# Fitting a nanobody to a leucine-rich helical surface

How can a binder cover an oily surface while accommodating the polar and charged groups around it? This site on an ANTAR domain-containing protein from Roseateles chitinivorans poses that problem, with helices bearing leucines, a tryptophan and scattered charges.

Target sequence: MAPTLLQALTTWQEAESHAHRLSLELSAAVAQLDRPKAERMARELQDARNYSAEMLRTTLELLASPEGK

Starting nanobody: DVQLVESGGGLVQAGGSLRVSCAASGRTFNINIVGWFRQAPGKEREFVAAIPSASGGTYYADSVKGRFTISRDSAKNTVYLQMNSLKPEDTAVYYCAAIGLAYDDSTGELVAIDYWGQGTQVTVSS

All structures and binding effects here are predictions, and nothing has been measured. Each round is compared with the parent sequence, the best design so far. Edited positions belong to the binder, and numbering is sequential along each chain.

## Round 1: I to R at position 33, P to L at position 52, L to Q at position 101

What happens when all three binding loops (CDRs) change?

Result: Predicted affinity decreases sharply. In the parent, I33 touches target W12 and L56, P52 meets target W12, and L101 covers target L9 and T10. The variant cannot be placed reliably, perhaps because polar groups replace nonpolar packing.

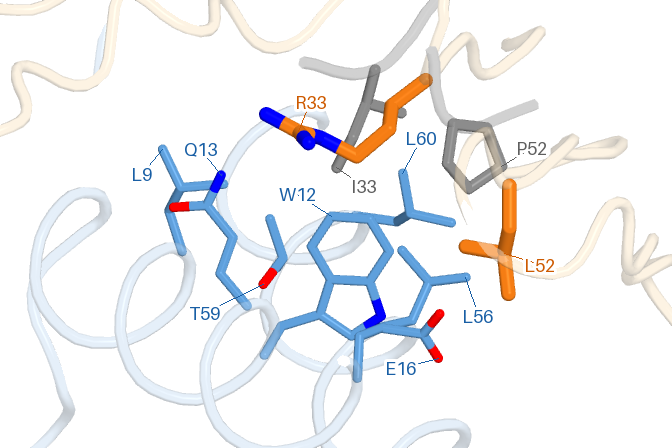
Edits to R33 and L52 near target W12 and L56, with old side chains gray, new ones orange and target residues blue. Only one of the repeated predictions is pictured each time, with dashes for its possible hydrogen bonds; the text follows the consensus of the predictions, so the two can differ.

## Round 2: I to A at position 33, I to F at position 99, L to V at position 101

Does redistributing nonpolar bulk matter?

Result: The combination is predicted to be neutral. Binder A33 keeps target W12 but loses L56, F99 trades target L5 for T59 and L60, and V101 trades target T10 for L6. Gains and losses may cancel.

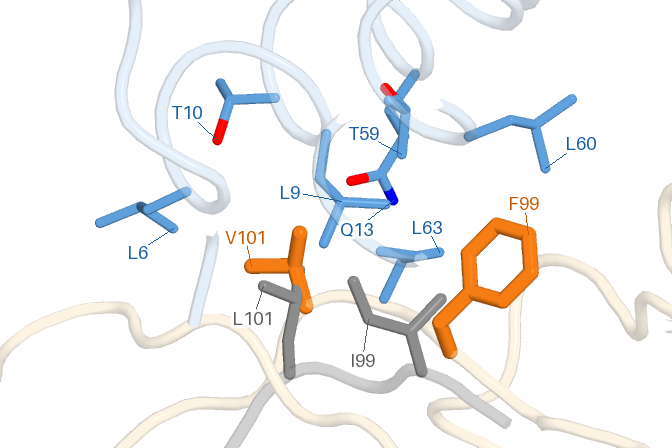
Edits to F99 and V101 near target L6, L9 and L63.

## Round 3: L to W at position 110

How does an aromatic side chain fare here in CDR3?

Result: It is expected to hurt. Binder L110 rests against target L6, which tryptophan only grazes, suggesting a poorer fit despite its size.

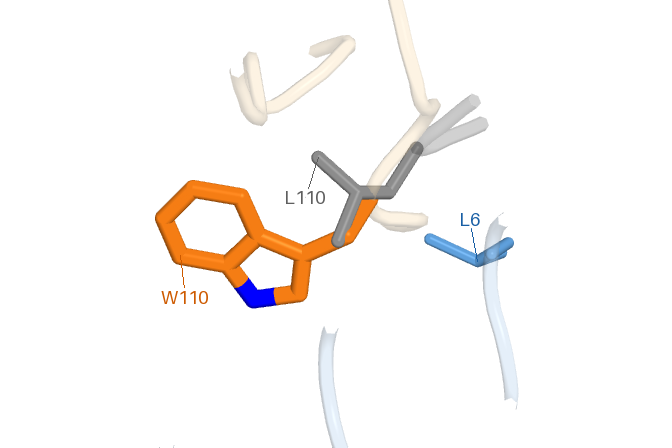
The edit to W110 beside target L6.

## Round 4: I to W at position 33, P to E at position 52, L to V at position 101

What follows from combining added bulk and charge with a shorter branch?

Result: The calculation strongly disfavors this set. The parent residues cover target W12, L56, L9 and T10, but no dependable arrangement emerges for the variant, leaving the cause unresolved.

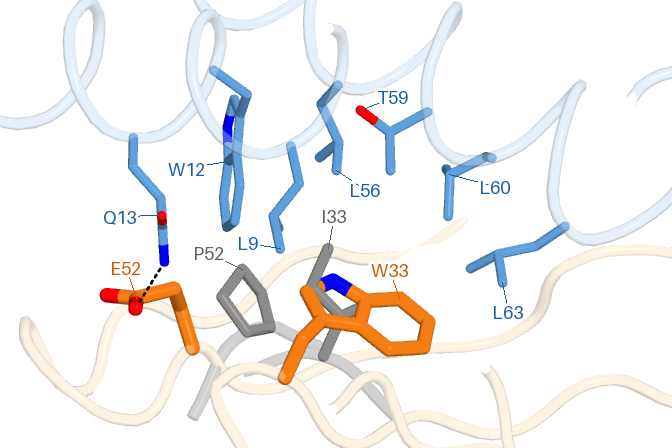
Edits to W33 and E52 near target W12 and L56.

## Round 5: I to V at position 33

Does removing one carbon from CDR1 matter?

Result: Predicted affinity is essentially unchanged. Isoleucine lies against target W12 and L56, while valine merely brushes L56. A new hydrogen bond from binder R45 to target L63's backbone may compensate.

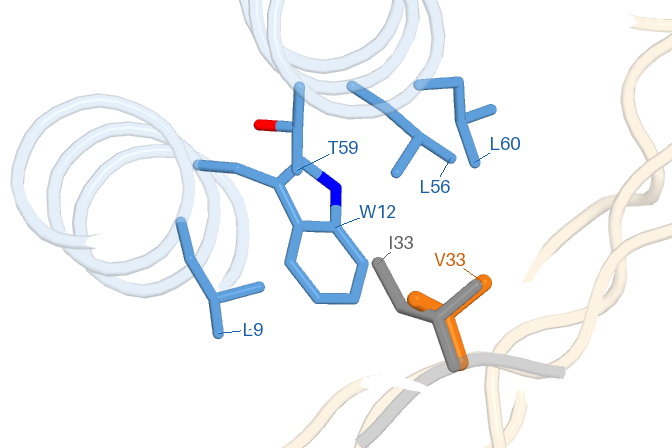
The edit to V33 near target W12 and L56.

## Round 6: I to T at position 99

What does a smaller, partly polar residue do in CDR3?

Result: It is predicted to improve binding and joins the parent sequence. Isoleucine contacts target L5, L9 and L63, whereas threonine keeps only L63. Reduced packing does not explain the gain, but a new hydrogen bond between binder N32 and target Q13 may contribute.

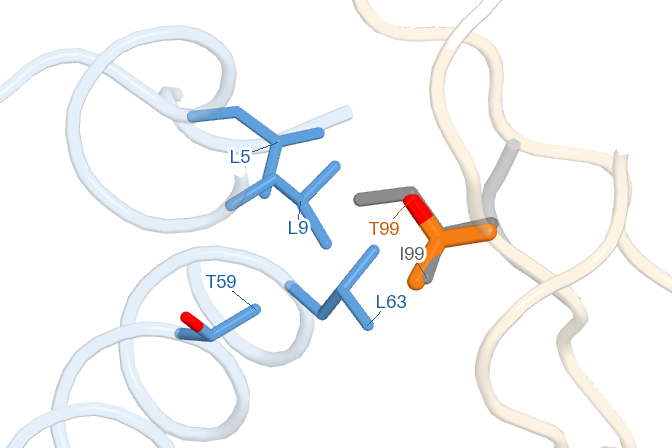
The edit to T99 near target L5, L9 and L63.

## Round 7: N to I at position 32, G to P at position 100, L to T at position 110

How do changes in polarity and flexibility combine?

Result: They are predicted to be highly deleterious, and the bound arrangement is uncertain. Isoleucine cannot reproduce N32's side-chain hydrogen bonding to target Q13, and threonine offers target L6 less nonpolar surface. Proline may also distort CDR3 near target L9.

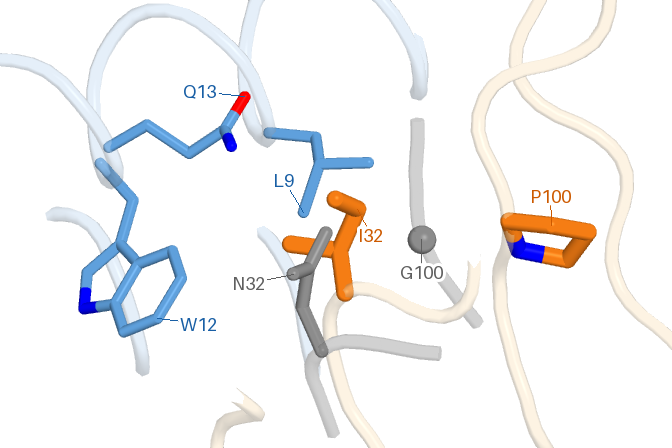
Edits to I32 and P100 near target L9, W12 and Q13.

## Round 8: D to I at position 114

Does removing this CDR3 charge matter?

Result: The calculation shows no clear preference. Both side chains lean on target L63, so that contact apparently needs no charge.

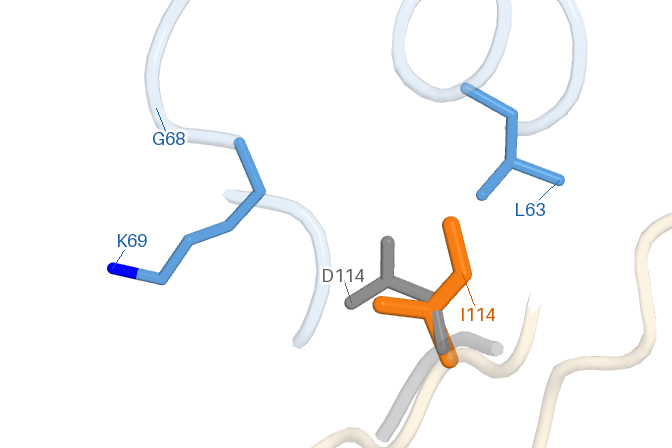
The edit to I114 near target L63 and K69.

## Round 9: T to N at position 99

Are these polar residues interchangeable?

Result: Asparagine is expected to hurt badly. Threonine touches target L63, while the variant has no trustworthy placement. An amide, more polar and lacking threonine's methyl group, may suit these leucine surroundings poorly.

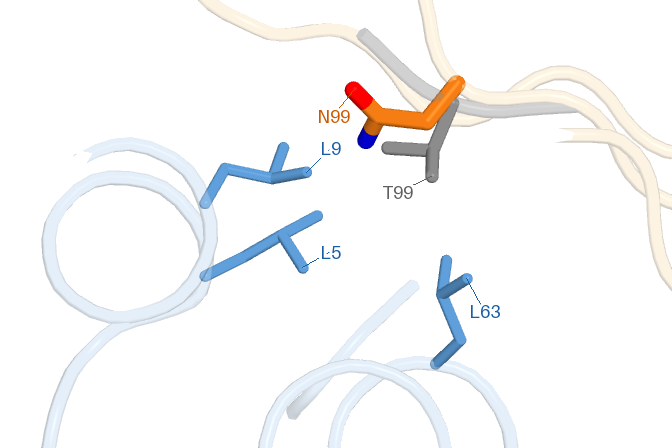
The edit to N99, overlaid on the earlier design's pose, near target L5, L9 and L63.

## Round 10: Y to E at position 59

What happens when an acid replaces a CDR2 ring?

Result: Predicted affinity increases, and E59 is carried forward. Tyrosine contacts target A53 and L56. Glutamate keeps the latter and forms a salt bridge with target R57, a pairing of opposite charges that plausibly explains the gain.

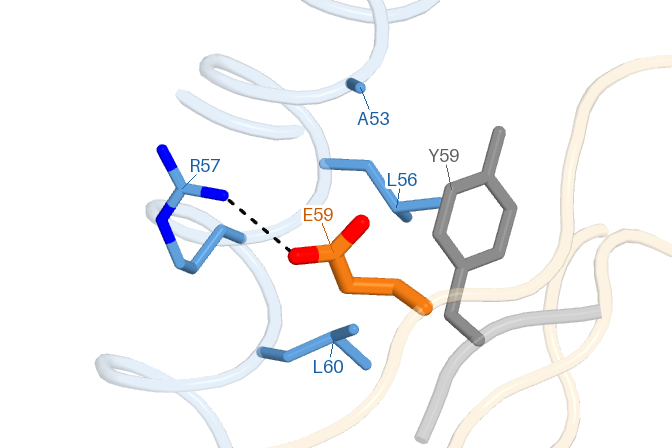
The edit to E59 near target A53, L56 and R57.

## Round 11: A to F at position 50, L to W at position 110, A to V at position 112

What does enlarging three nonpolar residues do?

Result: It is predicted to impair binding severely. In the parent, A50 meets target L60, L110 meets target L6, and A112 meets target L5 and L6. Crowding is plausible, though no reliable complex is available to show it.

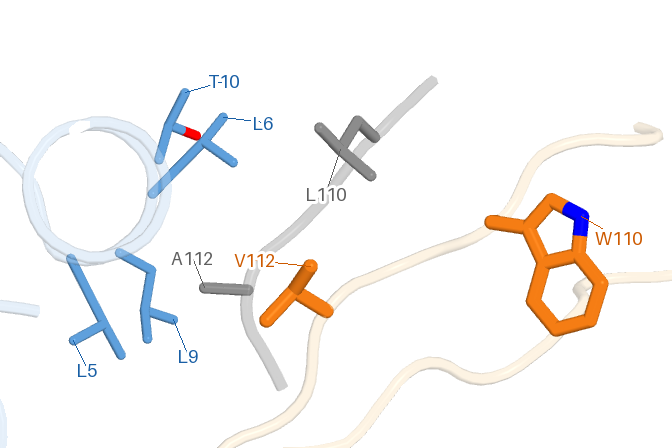
Edits to V112 and W110, overlaid on the earlier design's pose, near target L5 and L6.

## Round 12: P to V at position 52, S to K at position 55, V to L at position 111

How do two nonpolar swaps and a positive charge fare?

Result: The expected effect is neutral. Binder V52 preserves packing against target W12. The others stay peripheral: position 55 skims target H20 instead of E16, and position 111 still hardly reaches target L6.

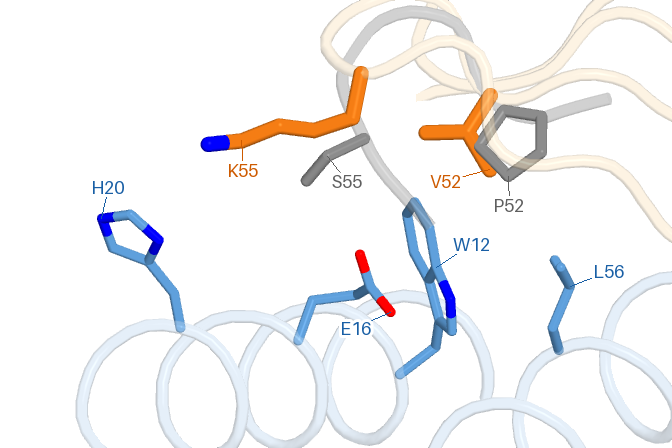
Edits to V52 and K55 near target W12, E16 and H20.

## Round 13: P to S at position 52, G to Y at position 56, L to F at position 101

What do a serine and two aromatic rings bring?

Result: The set is disfavored by the calculation. Binder S52 retains target W12, Y56 loses glycine's faint contact with target E16, and F101 extends from target L9 to L6, T10 and Q13. This broader contact leaves the setback unexplained.

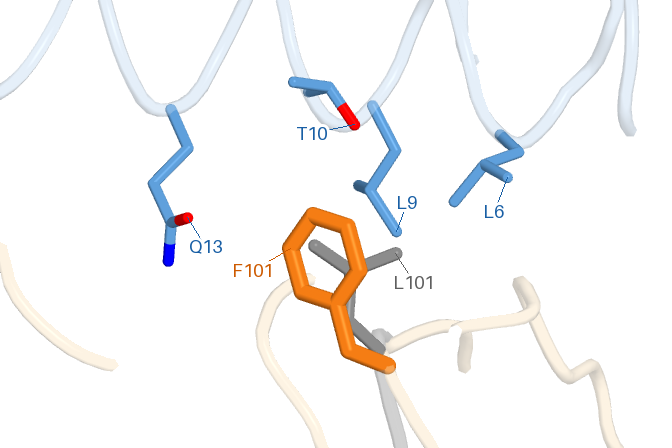
The edit to F101 near target L6, L9, T10 and Q13.

## Round 14: N to L at position 32, T to L at position 99, T to D at position 107

What do two leucines and an aspartate bring?

Result: Together they are predicted to be beneficial, and all enter the parent sequence. Position 32 exchanges its hydrogen bond to target Q13 for packing against target L9 and Q13. Binder L99 adds target L5 and L9 to L63, while position 107 still lacks a lasting contact. Better coverage of the leucines may be responsible, but no edit is isolated.

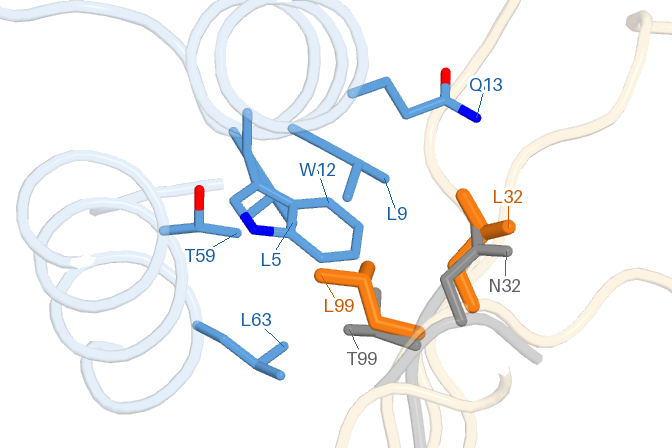
Edits to L99 and L32 near target L5, L9, Q13 and L63.

## Round 15: G to S at position 57

Does adding a small CDR2 side chain matter?

Result: Predicted binding holds steady. Both residues scarcely reach target L56, consistent with a peripheral position.

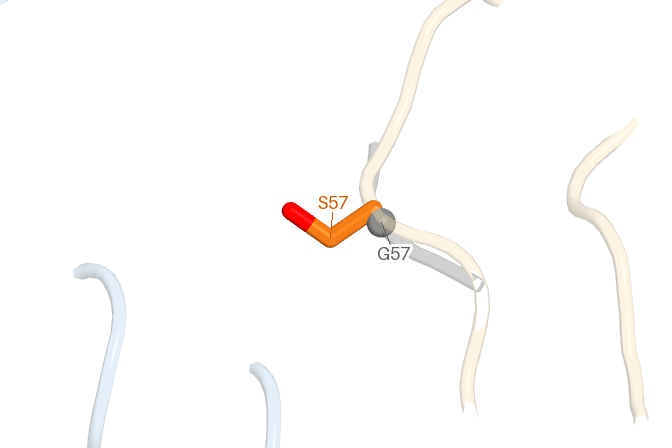
The edit to S57, with no target residue close enough to draw.

## Round 16: S to G at position 55

Does removing one nearby matter?

Result: The edit is predicted to be neutral. Serine's glancing contact with target E16 disappears, suggesting that it contributes little.

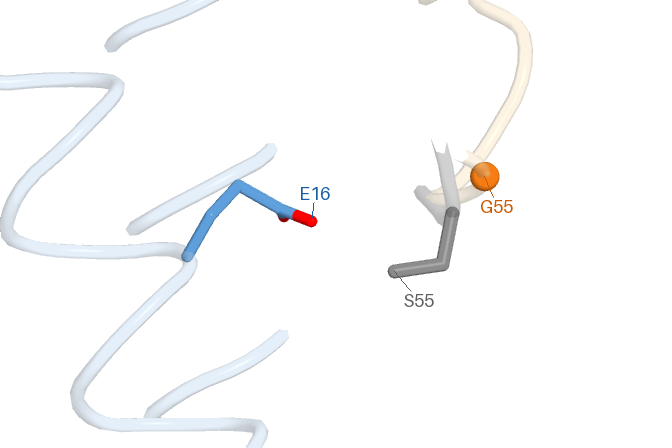
The edit to G55 near target E16.

## Round 17: I to F at position 33, E to N at position 59, L to N at position 99

How do a ring and two amides fare?

Result: Predicted affinity decreases steeply. Binder F33 spreads beyond target W12 and L56, but N59 replaces the salt bridge to target R57 with a hydrogen bond, and N99 loses target L5 and L9. The losses may dominate, in keeping with round 9's asparagine.

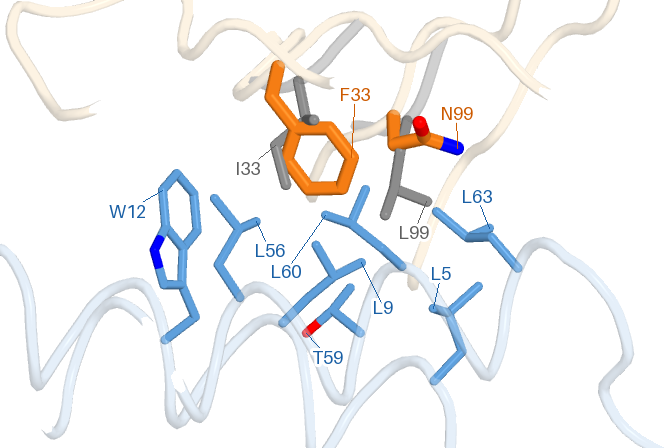
Edits to F33 and N99 near target L9, W12, L56 and L63.

## Round 18: L to T at position 99, L to A at position 110, D to E at position 114

What follows from trimming two leucines and lengthening an acid?

Result: The calculation rates parent and variant about equally. Binder T99 loses target L5 and L9, and A110 nearly releases target L6. Binder E114 keeps the parent's salt bridge to target K69 and adds packing there, possibly compensating.

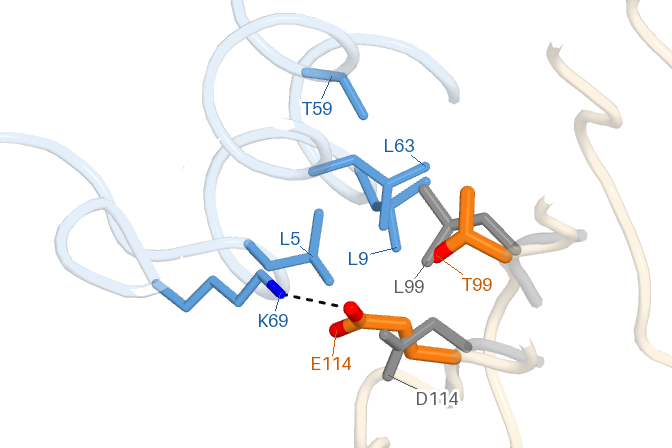
Edits to T99 and E114 near target L9, L63 and K69.

## Round 19: P to W at position 52

How does a large ring fare here in CDR2?

Result: It is predicted to impair binding. Tryptophan keeps target W12 and gains L56, but binder I33 loses that same leucine, suggesting competition for space.

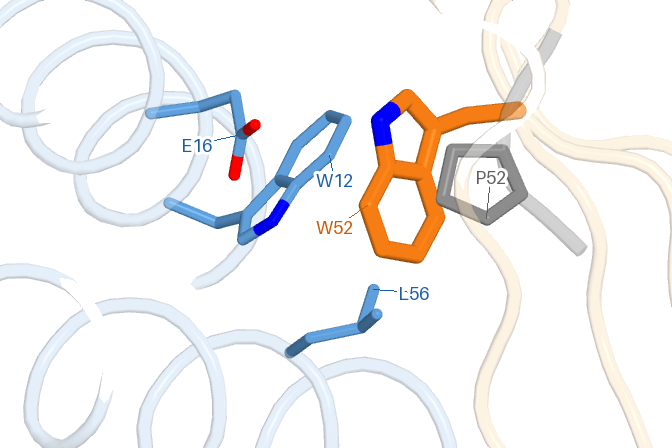
The edit to W52 near target W12, E16 and L56.

## The resulting design

The best design comes from round 14 and is strongly favored over the start by the calculation. It carries N to L at position 32, Y to E at position 59, I to L at position 99 and T to D at position 107.

Final sequence: DVQLVESGGGLVQAGGSLRVSCAASGRTFNILIVGWFRQAPGKEREFVAAIPSASGGTEYADSVKGRFTISRDSAKNTVYLQMNSLKPEDTAVYYCAALGLAYDDSDGELVAIDYWGQGTQVTVSS

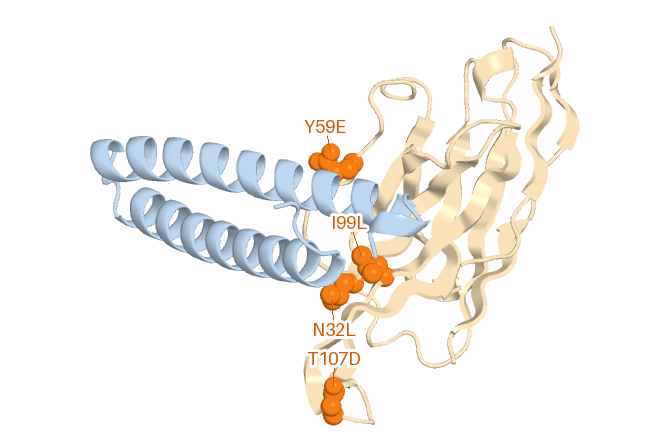
The final complex, with the target pale blue, the binder pale orange and side chains differing from the start as orange spheres.

## What this target wants

The predictions favor moderately sized nonpolar side chains over the target's leucines. Binder L32, L99, L101, L110 and A112 cover target L5, L6 and L9, while binder I33 and P52 meet target W12. Binder F37, F47, A50 and W116 cover the patch around target L60 and L63. Position 99 also accepts threonine, and position 33 accepts valine.

Around this core, the predictions favor glutamate at position 59, facing target R57. Binder R45 hydrogen-bonds to the backbone of target A64, and binder D114 pairs with target K69, although that acid appears dispensable in an earlier parent.

The calculations argue against asparagine at position 99 and tryptophan at positions 52 or 110. Large residues at positions 33 or 50 and proline at position 100 are also suspect, though they appear only in combinations. Overall, matching shape and charge is favored over simply adding contact.